# Fitting a small helical binder to MraZ

A tryptophan on a strand of MraZ, a transcriptional regulator from Bacteroidota, meets the second helix of a 72-residue minibinder. The binder's first helix lies against a group of target tyrosines, while its third and fourth reach the target's leucine-rich C-terminal region. Every structure and binding outcome described here is computed, not measured.

Target sequence: MENCGKKCSNFTTLNRNFLNYPIGEYQCKLDAKGRLMISADFQEQLGDLLDQGFVIRPGLFSKCIELYTMNDWMETQRKLKGLSQFVKTNVDLMRKYNAGARMVKLDGSKRLQVPKQLIDEIGLNKDVVINSLPGYMEIWDKDLYRAQLTQLDQESLEKLLEEKLGGFNL

Starting binder: SVIFLFLNVPEMSDEQRVAGLRALFRQWQASGSEEAKEAFFDYLKSVLKVLGFSPEEQKEKSKEMARKVLSS

In silico complex, binder last:
């Protein structure tokens, strides 16, 4: 009996699951109870991570919602705990990372319950966009997502980058 | 969060690092805040540092990253 452990043990950590997020974005609707559907495509790409639960939190300045797999949330939590607890900045970092985070699970219909507090804080309406990034998924109000199209052209952004990085010394 | 992206930069592929830059860029544009702008640039500096570029190389890579961020 050849065991599957040989193939699984070729990885020294959670490499095959860590940062393994869907590619793409899709639109969906928030129902009257504040639930949204994880698309069949995203369900397939998430695989076993789908049933392990998620962590949901507000994004920067409450413009979107961030959704993390439990696997990646806990791995990053371990990294934070590995920092020296005697350094105030590290303690503050752990506090900020955990602030506003809540655990959520999909229901039997693969719907995610978005906490009402986040719906109100973010200002989610009926139409939402789910966008997947390495390390977490974003949930945006559709109109806000479309309105974020930048007014910066490439030359202006390049100049801004030069200004900000020009002060970067070794 | 930017904290998640910052702590995990060494384990990301370059595609994943660019996707993180796009995410922070979108949040900066949506908020218009200086704190969101600083988060984007702090993350960019972390990405460039992990890649080991000199200050001169960082300038050219910043231009390439600007193109990738805006083109998507």
């Amino acid at each position: 009996m050849e065991n599957c452990g040989k193939k699984c043990s070729n990885f020294t950590t959670l490499n095959r699951n860590f940062l393994n997020y869907p590619i793409g974005e899709y639109q969906c609707k928030l129902d009257a109870k504040g639930r949204l559907m994880i698309s069949a495509d995203f369900q397939e790409q998430l695989g076993d991570l789908l049933d392990q639960g998620f962590v949901i939190r507000p994004g920067l300045f409450s413009k979107c919602i961030e959704l993390y797999t439990m696997n990646d949330w806990m791995e990053t939590q371990r990294k934070l705990k590995g920092l020296s607890q005697f350094v105030k900045t590290n303690v503050d970092l752990m506090r900020k990372y955990n602030a506003g985070a809540r655990m959520v699970k999909l229901d039997g219909s693969k719907r995610l319950q978005v906490p009402k507090q986040l719906i109100d804080e973010i200002g989610l309406n009926k139409d939402v966009v789910i966008n997947s990034l390495p390390g977490y998924m974003e949930i945006w109000d559709k109109d806000l997502y479309r309105a974020q199209l930048t007014q910066l052209d490439q030359e202006s952004l390049e100049k801004l980058l030069e200004e900000k990085l020009g002060g970067f010394n070794l | 969060s930017v904290i998640f992206l910052f702590l995990n930069v060494p384990e990301m592929s370059d595609e994943q690092r660019v996707a993180g830059l796009r995410a922070l860029f979108r949040q900066w544009q949506a908020s218009g805040s200086e704190e969101a702008k600083e988060a984007f640039f702090d993350y960019l500096k972390s990405v460039l540092k992990v890649l080991g570029f000199s200050p001169e190389e960082q300038k050219e890579k910043s231009k390439e990253m600007a193109r990738k961020v805006l083109s998507s």

Each variant makes replacements in the baseline, the best binder so far, and is compared with it.

## The first two helices

Is the F4L, Q16N, R67P variant predicted to be the better binder?

Result: No, it is predicted to be far worse, with no reliable placement on the target. In the baseline, binder F4 nestles among target residues including Y68, Y97 and Y136, Q16 hydrogen-bonds to the backbone of target L19, and R67 touches target Q154. Losing the ring or putting proline in a helix could each be costly.

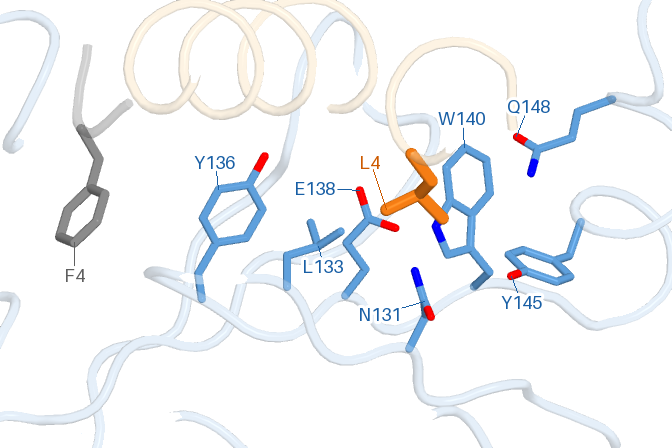
F4L overlaid on the earlier pose near target L133, Y136 and W140, with the old side chain gray, the new one orange and target residues blue. Only one of the repeated predictions is pictured each time, with dashes for its possible hydrogen bonds; the text counts only contacts that most of the models share.

Would the A30I variant bind more weakly than the baseline, or more strongly?

Result: More strongly, by prediction, and it becomes the baseline. Binder A30 touches target K63 and W140; isoleucine keeps both and adds L144 and L149. The larger side chain probably fills a hydrophobic space that alanine leaves open.

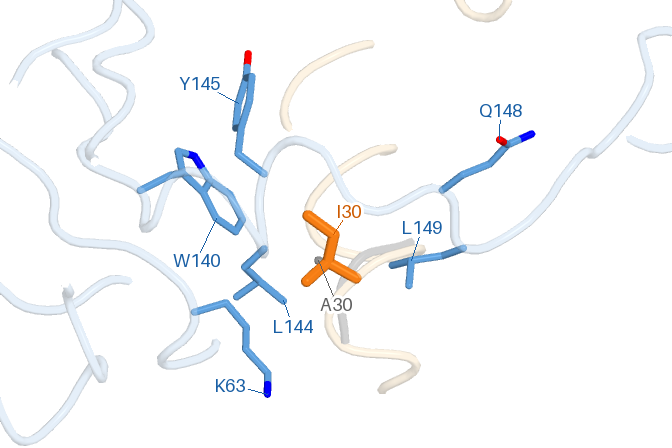
A30I beside target K63, W140, L144 and L149.

## Around the target's tyrosines

Consider F4W, F40I and L48Y. Do they raise, lower or preserve binding?

Result: They lower predicted binding sharply, leaving the pose uncertain. Binder F40 and L48 only graze the target beforehand, whereas F4 sits against target Y68, T76 and Y136. Tryptophan may be too bulky there, though its effect is not isolated.

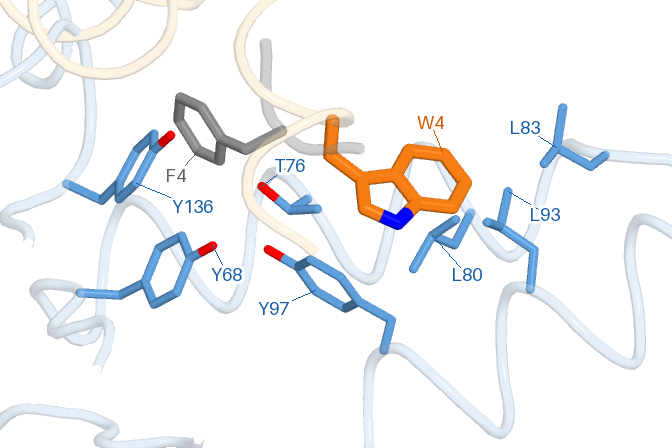
F4W overlaid on the earlier pose near target Y68, T76 and Y136.

Does the S1L, L7D, K37D variant represent an improvement?

Result: No, it is a large predicted regression, without a dependable pose. The backbone of binder S1 normally hydrogen-bonds to target E66, Y68 and Y136, and L7 rests on target K79 and L80. A charge beside that leucine may outweigh any relief of repulsion between binder K37 and target K164.

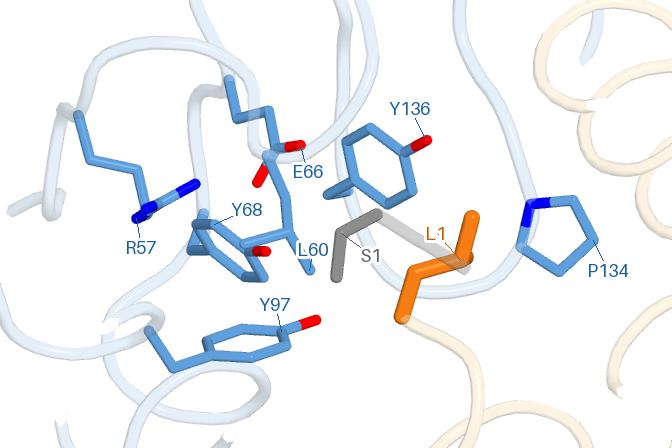
S1L beside target L60, E66, Y68 and Y136.

Is binding lower or higher after I3E, G52L and Q58M?

Result: Much lower in the prediction, which finds no convincing complex. Of the three original residues, only I3 has steady partners, target L60, L93 and Y97. Burying glutamate among them is a plausible cause, although losing a flexible loop glycine could also hurt.

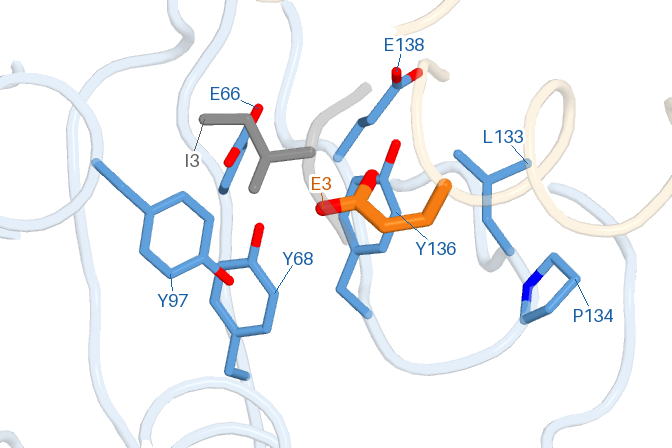
I3E overlaid on the earlier pose near target Y68, Y97 and Y136.

Should L7Q be considered a gain-of-binding variant?

Result: No, it loses much of its predicted binding and has no trustworthy pose. Binder L7 lies against target K79 and L80. Glutamine is similar in size but polar, which suggests that this spot needs a nonpolar side chain.

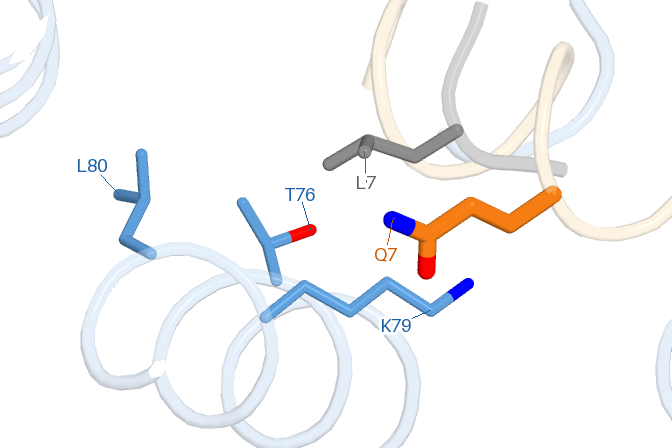
L7Q beside target T76, K79 and L80.

Is L5A predicted to make the better binder?

Result: No, it is predicted to be far worse and cannot be placed with confidence. Binder L5 leans on target Y136. Alanine may be too short to cover that ring or to support the binder's own fold.

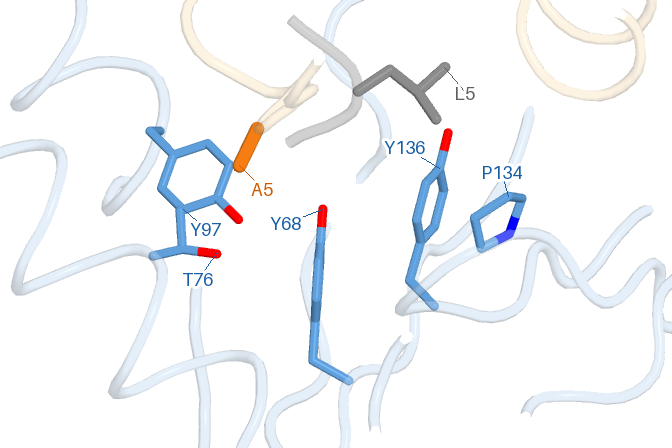
L5A overlaid on the earlier pose near target P134 and Y136.

## The second helix and its neighbours

Would the Q16E variant bind more weakly than the baseline, or more strongly?

Result: More strongly, as modelled, so it joins A30I in the baseline. Glutamate keeps glutamine's contacts with target I23 and P134 and adds a salt bridge to target R16. Matching charge with little change in shape is the likely benefit.

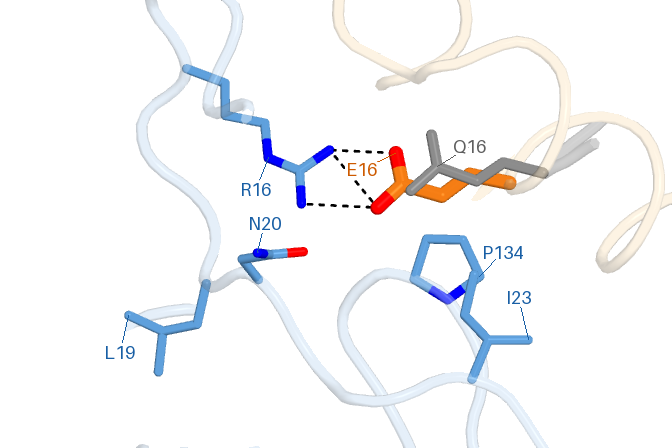
Q16E beside target R16, I23 and P134.

Consider S31T. Does it raise, lower or preserve binding?

Result: It lowers predicted binding. Both side chains touch target K63. Elsewhere, binder Q29 gains backbone hydrogen bonds to target L149 and T150, while binder Q27 loses target F61 and binder I30 loses target L149. This trade does not clearly explain the decline.

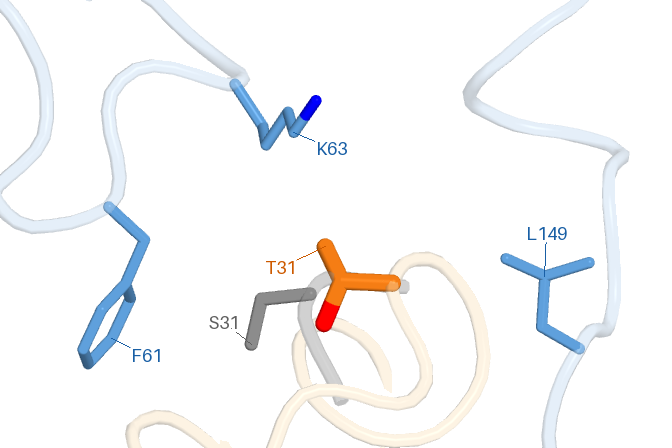
S31T beside target F61, K63 and L149.

Does the S1Q, I3V, M12Y variant improve binding?

Result: No, it is a steep computed regression with an unresolved pose. In the baseline, binder S1 hydrogen-bonds to target Y68, I3 contacts target L60, L93 and Y97, and M12 touches target P134. Crowding the terminus or shortening I3 might spoil this fit.

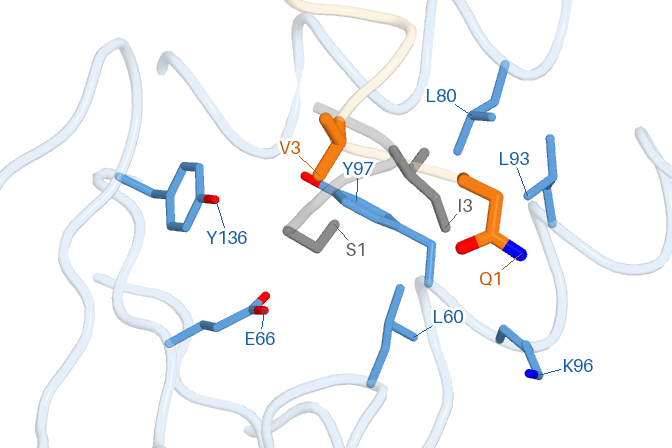
S1Q and I3V overlaid on the earlier pose near target L60, E66, L93 and Y97.

Is binding lower or higher after R26W?

Result: Far lower, by prediction. Binder R26 lies on target Y145, whereas tryptophan meets Q148 instead. Binder E16 also loses its salt bridge, and I30 loses target L149, so the bulky ring may displace the helix.

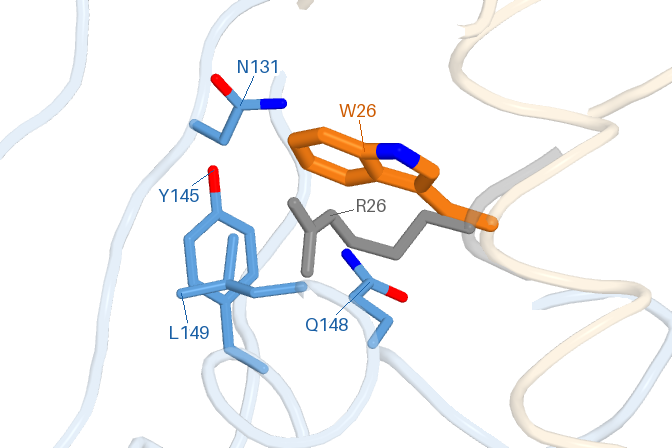
R26W beside target Y145, Q148 and L149.

Should I30F, E35N and Q58F together be considered a gain-of-binding variant?

Result: No, predicted binding falls heavily. Binder F30 keeps target L144 but trades K63, W140 and L149 for A147 and Q148. N35 still touches target F61 but lacks glutamate's salt bridge to target K96. A new contact between binder F58 and target L165 apparently fails to compensate.

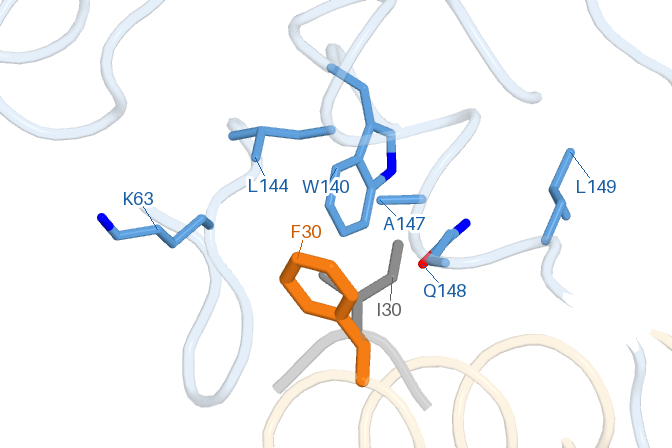
I30F beside target W140, L144, A147 and Q148.

## The target's N-terminal stretch and nearby strands

Is the L7H, E11D, A36P variant predicted to be the better binder?

Result: No, it is predicted to be far worse, with no settled pose. Histidine brings polarity beside target L80, aspartate may fall short of binder E11's salt bridge to target K79, and proline may distort the helix where A36 meets target F61. These effects cannot be separated.

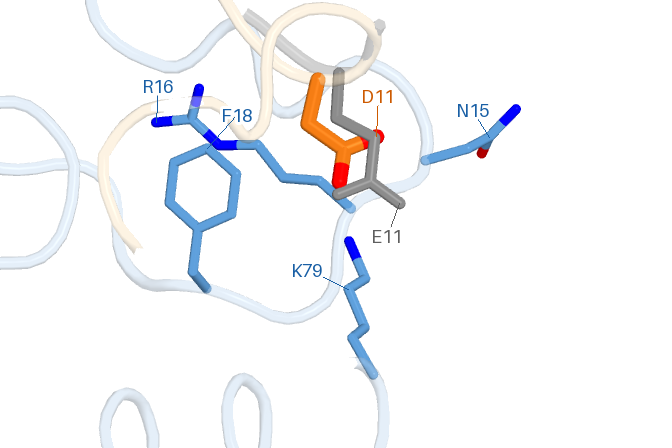
E11D overlaid on the earlier pose near target R16, F18 and K79.

Would the F4V, E16S, F25Y variant bind more weakly or more strongly?

Result: Much more weakly, according to a prediction that yields no firm placement. Valine lacks the ring that meets target Y68 and Y136, serine cannot form the salt bridge to target R16, and tyrosine adds a hydroxyl near target L157. Any of these could contribute.

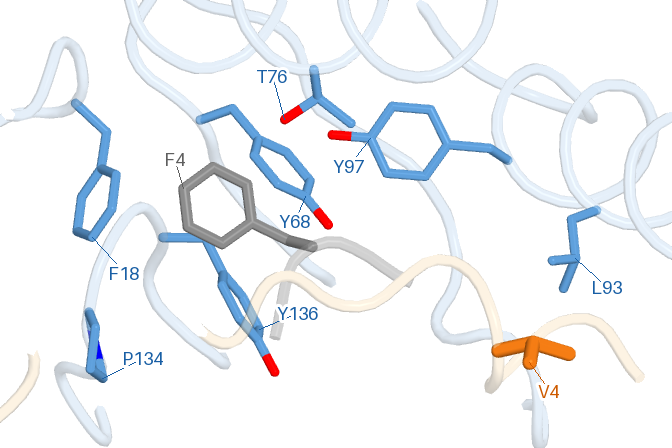
F4V overlaid on the earlier pose near target F18, Y68 and Y136.

Consider A23Y, F25L and K59R. Do they raise, lower or preserve binding?

Result: They greatly lower computed binding, and the pose is doubtful. Beforehand, binder A23 sits on target L133, F25 sits on target L157, and K59 has no lasting partner. Tyrosine may overfill alanine's place, or leucine may cover too little.

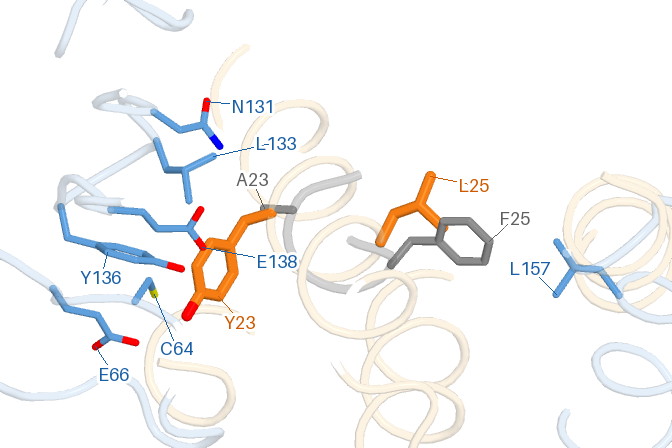
A23Y and F25L overlaid on the earlier pose near target L133 and L157.

## The surfaces around target S62 and L80

Does the Q27N, S31T, L44M variant represent an improvement?

Result: Yes, it is a predicted improvement, and all three replacements enter the baseline. Binder Q27 contacts target F61, E138 and W140, whereas the shorter N27 hydrogen-bonds to target S62. T31 touches target S62 as well as K63, and M44 keeps target L161 but loses L165. Since S31T alone fares worse, its value may depend on its companions, or they may simply outweigh it.

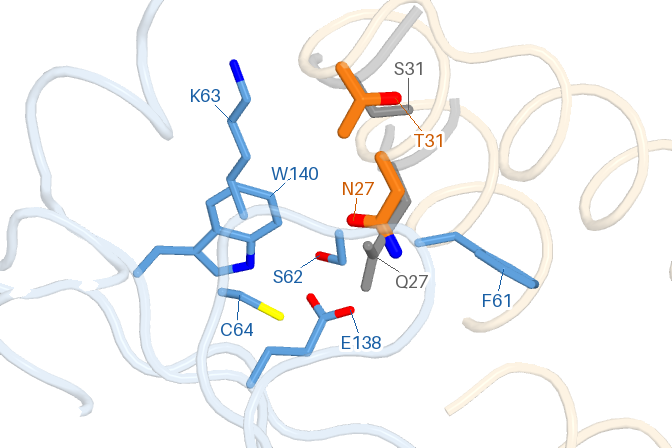
Q27N and S31T beside target F61, S62, K63 and W140.

Is binding lower or higher after L7A, D14P and A23G?

Result: Higher, as computed, and all three are kept. Binder A7 retains leucine's contact with target L80, G23 only brushes target L133, and position 14 has no steady partner before or after. Binder I3 gains target L80 and M94, and F6 gains target F86. Smaller side chains may let the first helix settle closer, but no single replacement can be credited.

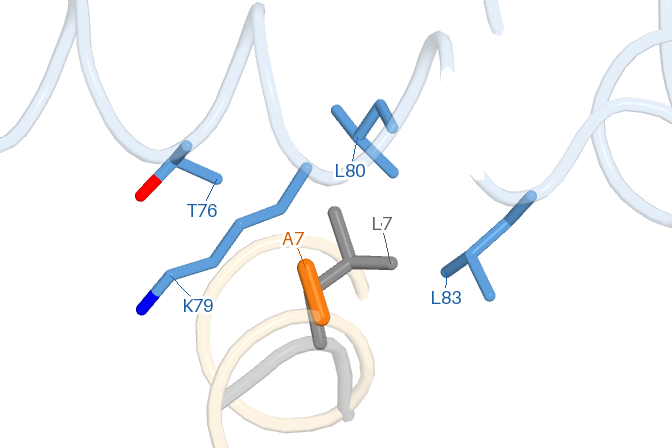
L7A beside target T76, K79, L80 and L83.

## The whole interface

The best design carries L7A, D14P, Q16E, A23G, Q27N, A30I, S31T and L44M, and is predicted with a confident interface to bind far better than the start.

Final binder: SVIFLFANVPEMSPEERVAGLRGLFRNWQITGSEEAKEAFFDYMKSVLKVLGFSPEEQKEKSKEMARKVLSS

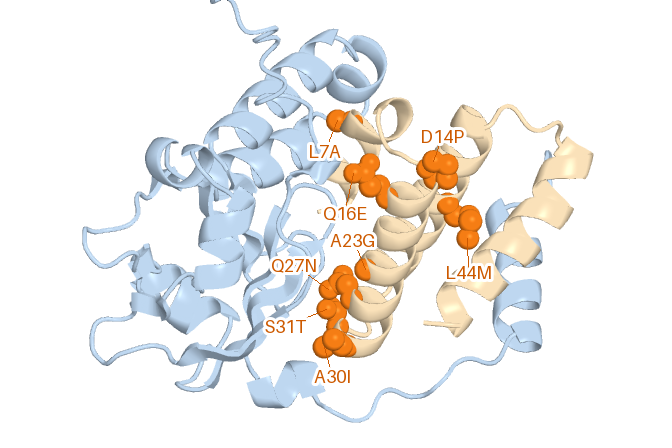
The final complex, with the target pale blue, the binder pale orange and the changed side chains as orange spheres.

The predictions favor a first helix that presents hydrophobic I3, F4 and L5 to the surface around target Y68, Y97 and Y136. Hydrogen bonds from binder S1 and a salt bridge from E11 to target K79 flank this patch. Binder position 7 appears to need a nonpolar side chain, though a small one serves.

On the second helix, single replacements support isoleucine at 30 against target W140, L144 and L149, arginine over tryptophan at 26, and glutamate at 16, although its salt bridge is absent from the final model. A small residue at 23 and asparagine at 27 are favored only as parts of combinations. Binder F25, W28, F41, M44 and L70 cover the target's C-terminal leucines.

The predictions argue against a polar residue at binder position 7, trimming L5 to alanine and placing a bulky ring at 26. Less directly, they discourage replacing F4, putting a charge at 3 and introducing proline at helical positions 36 or 67.